User: How does the starting design sit on its target? The binder is a nanobody and the target is a bacterial PilT domain protein.

Target: MNLLLDTHVFLWAVENNPNLSPAARAAIQDGGNVVYVSAATAWEIAIKRAIGKLKTPEGDYLEELNLHRFTPLNITTEHALAVEALPPHHKDPFDRMLIAQAQEEHLTIITRDQRLSLYDTKIIET

Starting nanobody: QVQLQESGGGLVQAGGSLRLSCAASGNTSDIYAMGWYRQAPGKEREFVAAISIKGNTNYADSVKGRFTISRDNAKNTVYLQMNSLKPEDTAVYYCASGSRTYWGQGTQVTVSS

Reply: The structures and binding effects discussed here come from computation, and none is an experimental result. Numbering runs sequentially along each chain, without an antibody scheme.

In CDR1, Tyr32 and Ala33 make backbone hydrogen bonds to target Asp120, and Ala33 also rests on target Leu118. Framework Phe47 lies against the target's Pro87, Pro88 and His89, a loop that Asn58 of CDR2 hydrogen bonds to. Also in CDR2, Ser52, Lys54 and Asn56 meet target Ser117, Glu125 and Gln114, respectively. In CDR3, Ser99 pairs backbones with target Tyr119, and Arg100 reaches target Ala85 and Pro87.

User: What does I31K+G98H do?

Reply: Ile31 grazes target Asp120, while Gly98 lies loosely by target Gln103, Leu118, Tyr119 and Asp120. Predicted binding is reduced, and no reliable pose emerges. Histidine may crowd the space glycine leaves, but the two effects cannot be separated. The starting design stays.

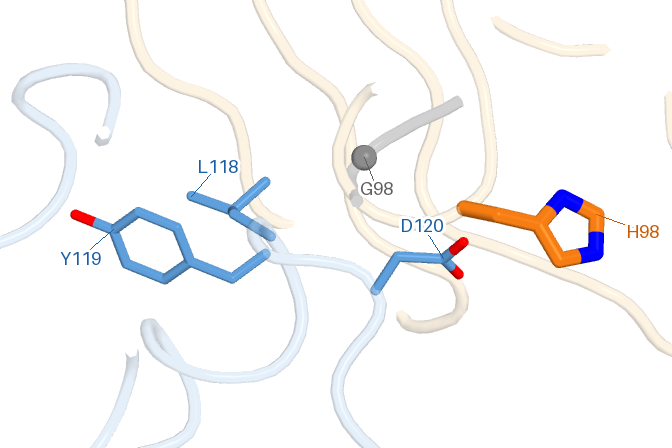
G98H overlaid on the earlier pose near target Leu118, Tyr119 and Asp120, with the old side chain gray, the new one orange and target residues blue. Only one of the repeated predictions is pictured each time, with dashes for its possible hydrogen bonds; the description keeps to bonds found in a majority of the models.

User: And K54D?

Reply: Lys54 forms a salt bridge with target Glu125. Predicted binding is essentially unchanged. Asp54 has no lasting target contact, so the bridge seems to contribute little, as is common for exposed charge pairs. Lysine stays.

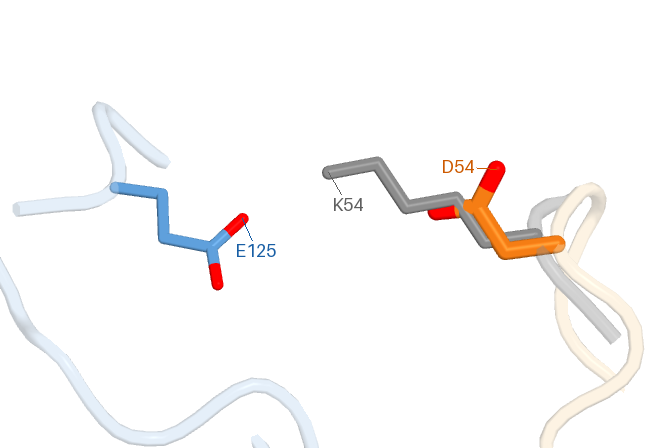
K54D with target Glu125.

User: What about S52N?

Reply: Ser52 rests against target Ser117. The variant outperforms the start in silico and becomes the best design so far. Asn52 hydrogen bonds to target Ser117 and the Gln114 backbone and lies against Leu118, so the longer amide probably reaches partners that serine cannot. Nearby, Lys54 settles on target Gln114, and Asn56 and Thr57 engage target Arg115, although Ser99 loses its bond to target Tyr119.

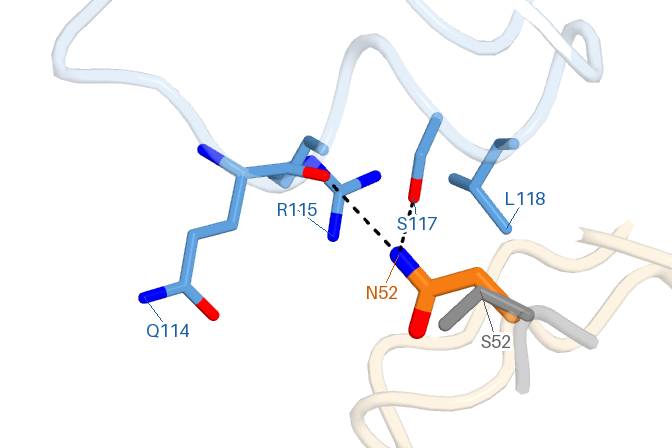
S52N with target Gln114, Arg115, Ser117 and Leu118.

User: How does R100G fare?

Reply: Arg100 leans on target Ala85 and hydrogen bonds to its backbone. Predicted affinity falls sharply, with no dependable pose. Glycine removes the side chain and makes the backbone more flexible, and either could unsettle CDR3. Arginine is retained.

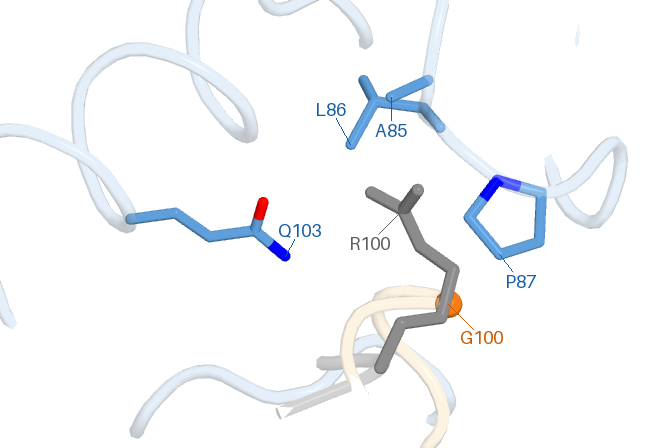
R100G with target Ala85, Leu86, Pro87 and Gln103.

User: What happens with S97A?

Reply: Ser97, in CDR3, only brushes target Asp120. The mutation is computed to be strongly unfavorable, leaving the pose uncertain. So faint a contact does not explain this, though the hydroxyl may help shape the loop. Serine stays.

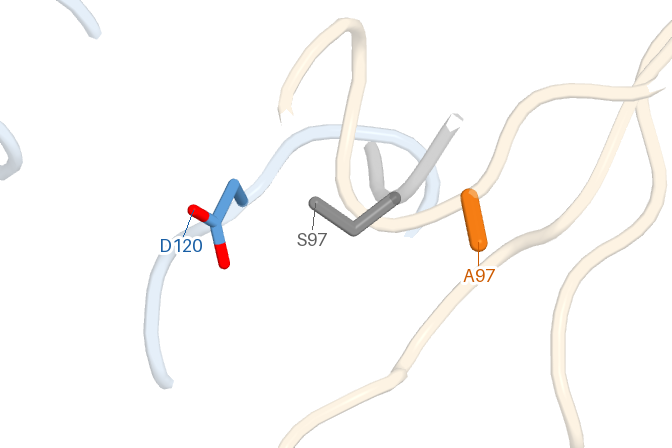
S97A with target Asp120.

User: What about A33T+N58H?

Reply: Ala33 sits on target Leu118 and bonds through its backbone to Asp120. Asn58 hydrogen bonds to target His89 and the Pro88 backbone. This variant badly underperforms in silico and is dropped. With no trustworthy pose, either mutation could be responsible: threonine adds a branch at a close contact, and histidine changes the hydrogen bonding geometry.

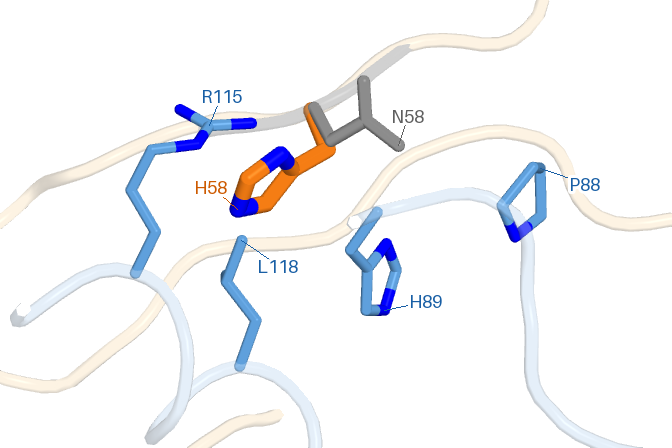
N58H overlaid on the earlier pose near target Pro88, His89, Arg115 and Leu118.

User: Does Y32F change anything?

Reply: Tyr32 lies against target Asp120 and Lys122, with a backbone bond to Asp120. Predicted affinity holds about level. Phe32 preserves those contacts and also touches target Thr121, suggesting that the hydroxyl is dispensable. Tyrosine remains in place.

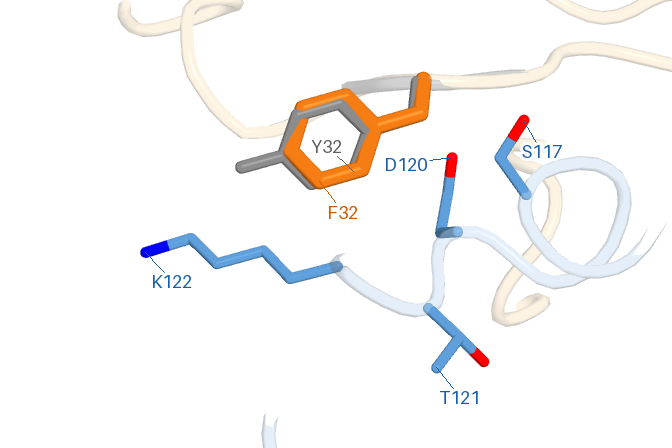
Y32F with target Ser117, Asp120, Thr121 and Lys122.

User: And D30E?

Reply: Asp30, in CDR1, skims target Asp120 and Lys122. The mutation is computed to be roughly neutral and is not adopted. Glu30 skims only Asp120, so a longer acid apparently finds nothing useful at this edge.

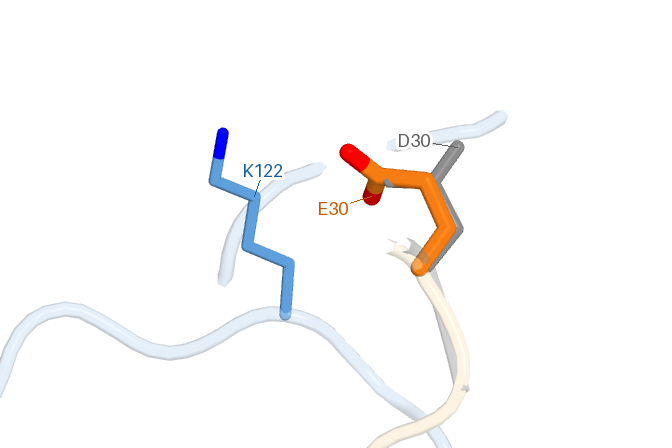
D30E with target Lys122.

User: What does S97F do?

Reply: Ser97 has just its light contact with target Asp120. Predicted binding is greatly reduced, and the pose is unresolved. Since both alanine and phenylalanine fare poorly, size alone is an unlikely cause. The small polar serine may support CDR3 from within, and it is kept.

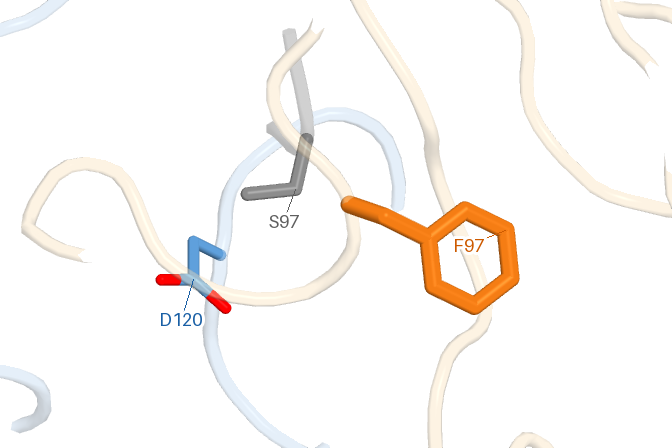
S97F with target Asp120.

User: How about K54S+S99W?

Reply: Lys54 now rests on target Gln114, while Ser99 sits against target Asp120 and makes a backbone bond to it. Predicted affinity falls steeply, without a credible pose, and the pair is discarded. Tryptophan may be too large here, though this variant alone cannot assign the loss.

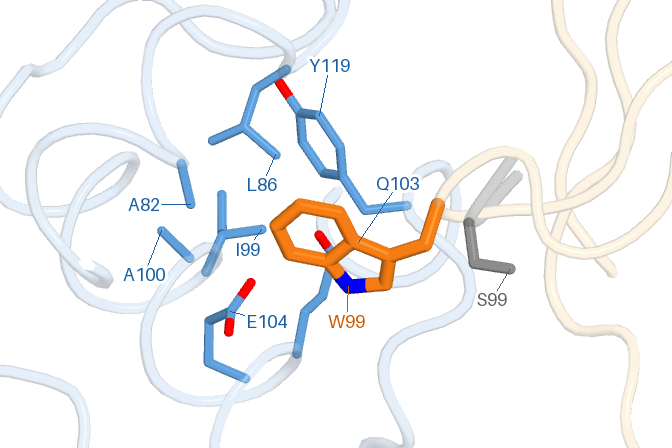
S99W overlaid on the earlier pose near target Leu86, Gln103, Glu104 and Tyr119.

User: What comes of A33N?

Reply: Ala33 holds its methyl near target Leu118 and its backbone by Asp120. The variant underperforms in silico by a wide margin and finds no settled pose. Together with the threonine variant, this suggests a snug spot with little room for a larger, polar group. Alanine stays.

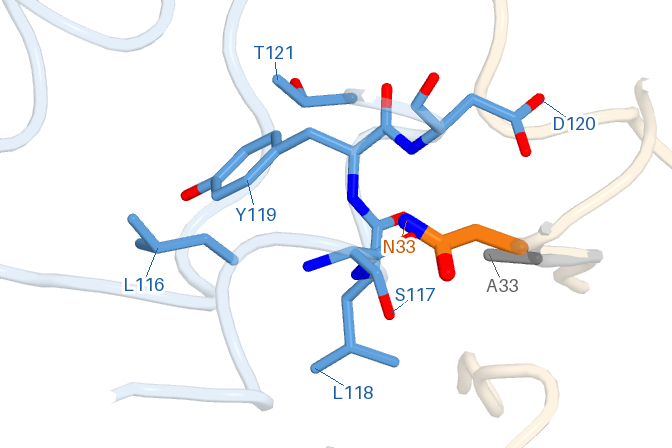
A33N overlaid on the earlier pose near target Ser117, Leu118, Tyr119 and Asp120.

User: And K54S by itself?

Reply: Lys54 lies on target Gln114. Predicted binding is about the same, so the best design so far stands. Ser54 hardly reaches Gln114, and Ser99 regains its backbone bond to target Tyr119. This tolerance points to tryptophan as the likely problem in K54S+S99W.

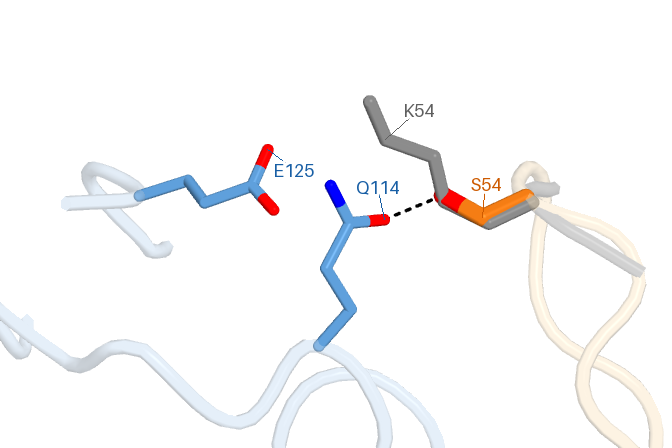
K54S with target Gln114 and Glu125.

User: What about N52S+R100G?

Reply: Asn52 contacts target Gln114, Ser117 and Leu118, and Arg100 holds target Ala85. The pair is computed to be highly unfavorable, yields no convincing pose and is set aside. It undoes the earlier gain, but R100G alone already causes a large predicted loss, so the share due to serine is unclear.

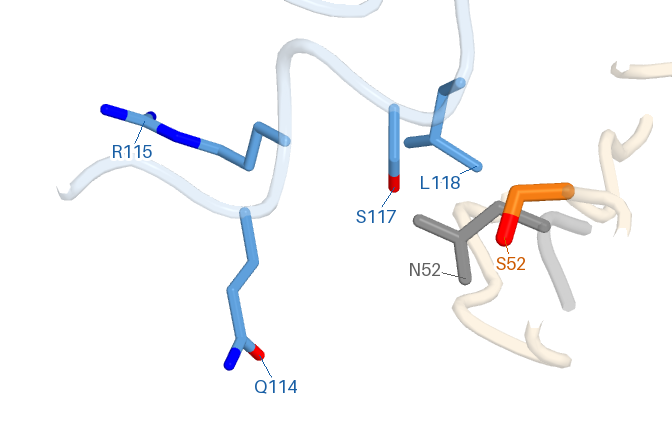
N52S with target Gln114, Arg115, Ser117 and Leu118.

User: How does G98R do?

Reply: Gly98 now makes a backbone hydrogen bond to target Asp120. Predicted affinity falls a long way, and no clear pose remains. Arginine could in principle pair with that aspartate, but this result and the histidine variant suggest that the loop needs glycine's compactness or flexibility. Glycine is kept.

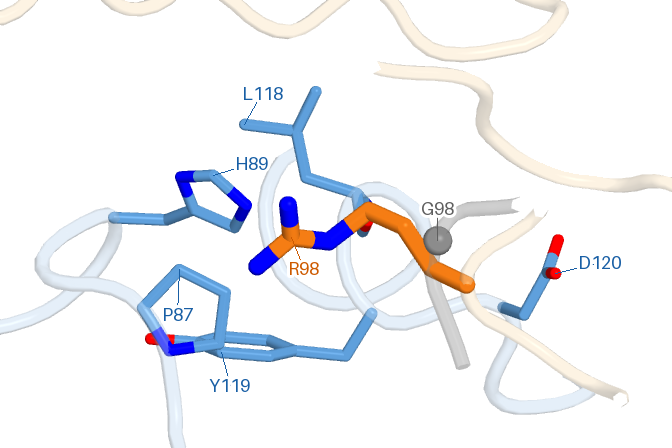
G98R overlaid on the earlier pose near target His89, Leu118, Tyr119 and Asp120.

User: What does N56V+T101K do?

Reply: Asn56 rests on target Arg115, while Thr101, in CDR3, has no persistent target contact. Predicted binding is improved, making this the best design so far. Val56 still rests on Arg115, and Lys101 makes no stable contact. Ser99 recovers its bond to target Tyr119, while Lys54 and Thr57 let go of target Gln114 and Arg115. Valine may suit the arginine's hydrocarbon stem, and lysine may complement the target's acidic residues from a distance, but neither can be credited alone.

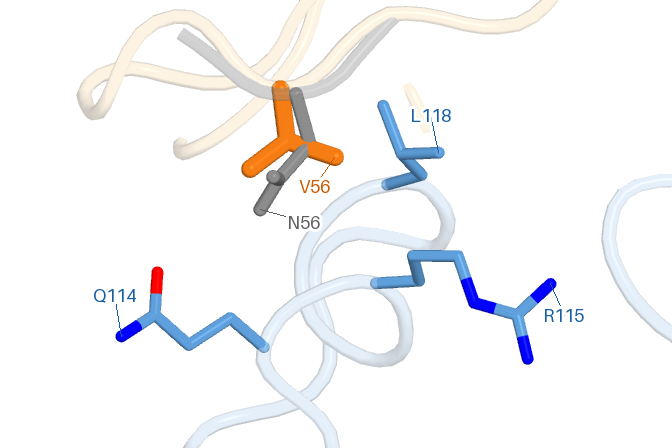
N56V with target Gln114, Arg115 and Leu118.

User: And M34L?

Reply: Met34, in CDR1, makes no sustained contact with the target. Predicted affinity rises, and the mutation is carried forward. Leu34 makes none either, so the contacts offer no explanation. This position usually faces the nanobody core, where leucine might steady the neighboring Tyr32 and Ala33.

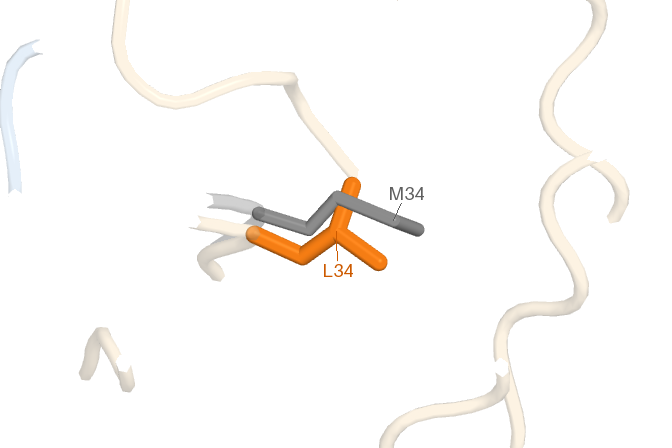
M34L, with no target residue close enough to draw.

User: What about Y32R+R100G?

Reply: Tyr32 covers target Asp120, Thr121 and Lys122, while Arg100 bonds to the target's Ala85 backbone and leans on Pro87. Predicted binding is heavily reduced, so neither mutation is kept. Arg32 retains the Asp120 contacts but brings its positive charge near Lys122, and Gly100 scarcely meets Ala85. Asn52 and Asn58 also lose their bonds to the target backbone. Repulsion may contribute, but R100G could account for the loss by itself.

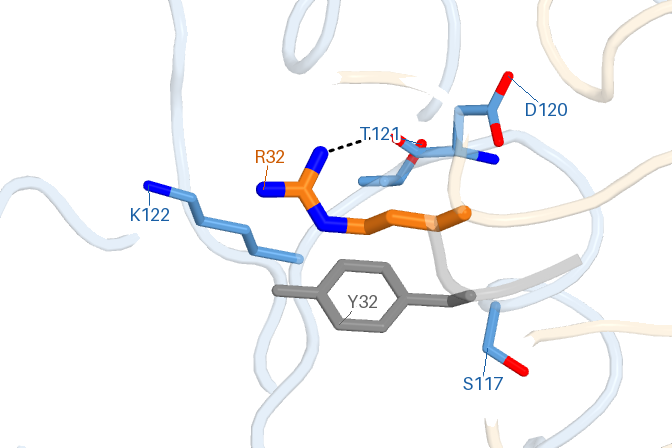
Y32R with target Ser117, Asp120, Thr121 and Lys122.

User: How does N58L turn out?

Reply: Asn58 lies on target His89 and hydrogen bonds to it and to the Pro88 backbone. The mutation is computed to be very unfavorable and is not retained. Leu58 touches target His89 and Leu118 but loses both hydrogen bonds, while Asn52, Val56 and Ser99 each lose a packing contact. Similar size apparently cannot replace the amide's polar interactions.

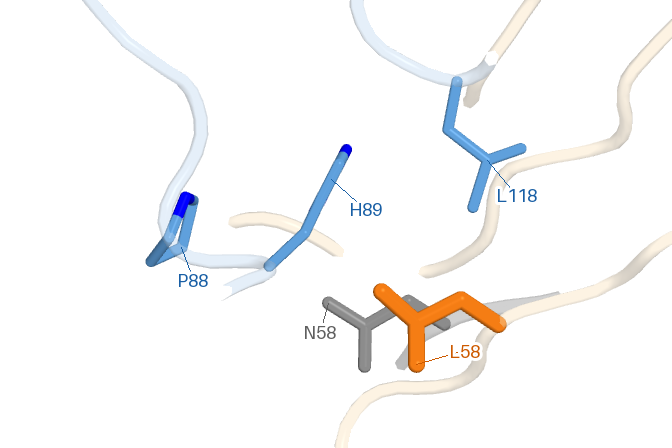
N58L with target Pro88, His89 and Leu118.

User: Which design is best overall, and what does this target want?

Reply: The best carries M34L+S52N+N56V+T101K. It far outperforms the start in silico, although confidence in its modelled interface is only moderate.

Final nanobody: QVQLQESGGGLVQAGGSLRLSCAASGNTSDIYALGWYRQAPGKEREFVAAINIKGVTNYADSVKGRFTISRDNAKNTVYLQMNSLKPEDTAVYYCASGSRKYWGQGTQVTVSS

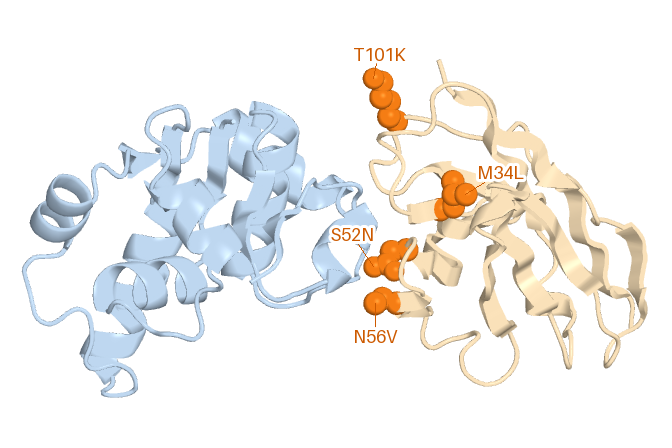
The final complex, with the target pale blue, the binder pale orange and side chains that differ from the start as orange spheres.

The predictions favor a close backbone fit around target Asp120, supplied by binder positions 32, 33, 98 and 99. That fit appears to need alanine at 33, glycine at 98 and probably a small residue at 99, supported by Ser97. Either tyrosine or phenylalanine serves at 32.

On the flanks, they favor amides: Asn52 for target Gln114 and Ser117, and Asn58 for target Pro88 and His89, where the binder's unvaried Phe47 also sits. Arg100 is favored for reaching target Ala85 and Pro87. Leu34 helps, apparently indirectly, while Val56 and Lys101 are supported only as a pair. Positions 30 and 54 tolerate the substitutions tried.

The predictions argue against added bulk at 33, 98 or 99, loss of the hydroxyl at 97, glycine at 100 and a nonpolar replacement for the amide at 58.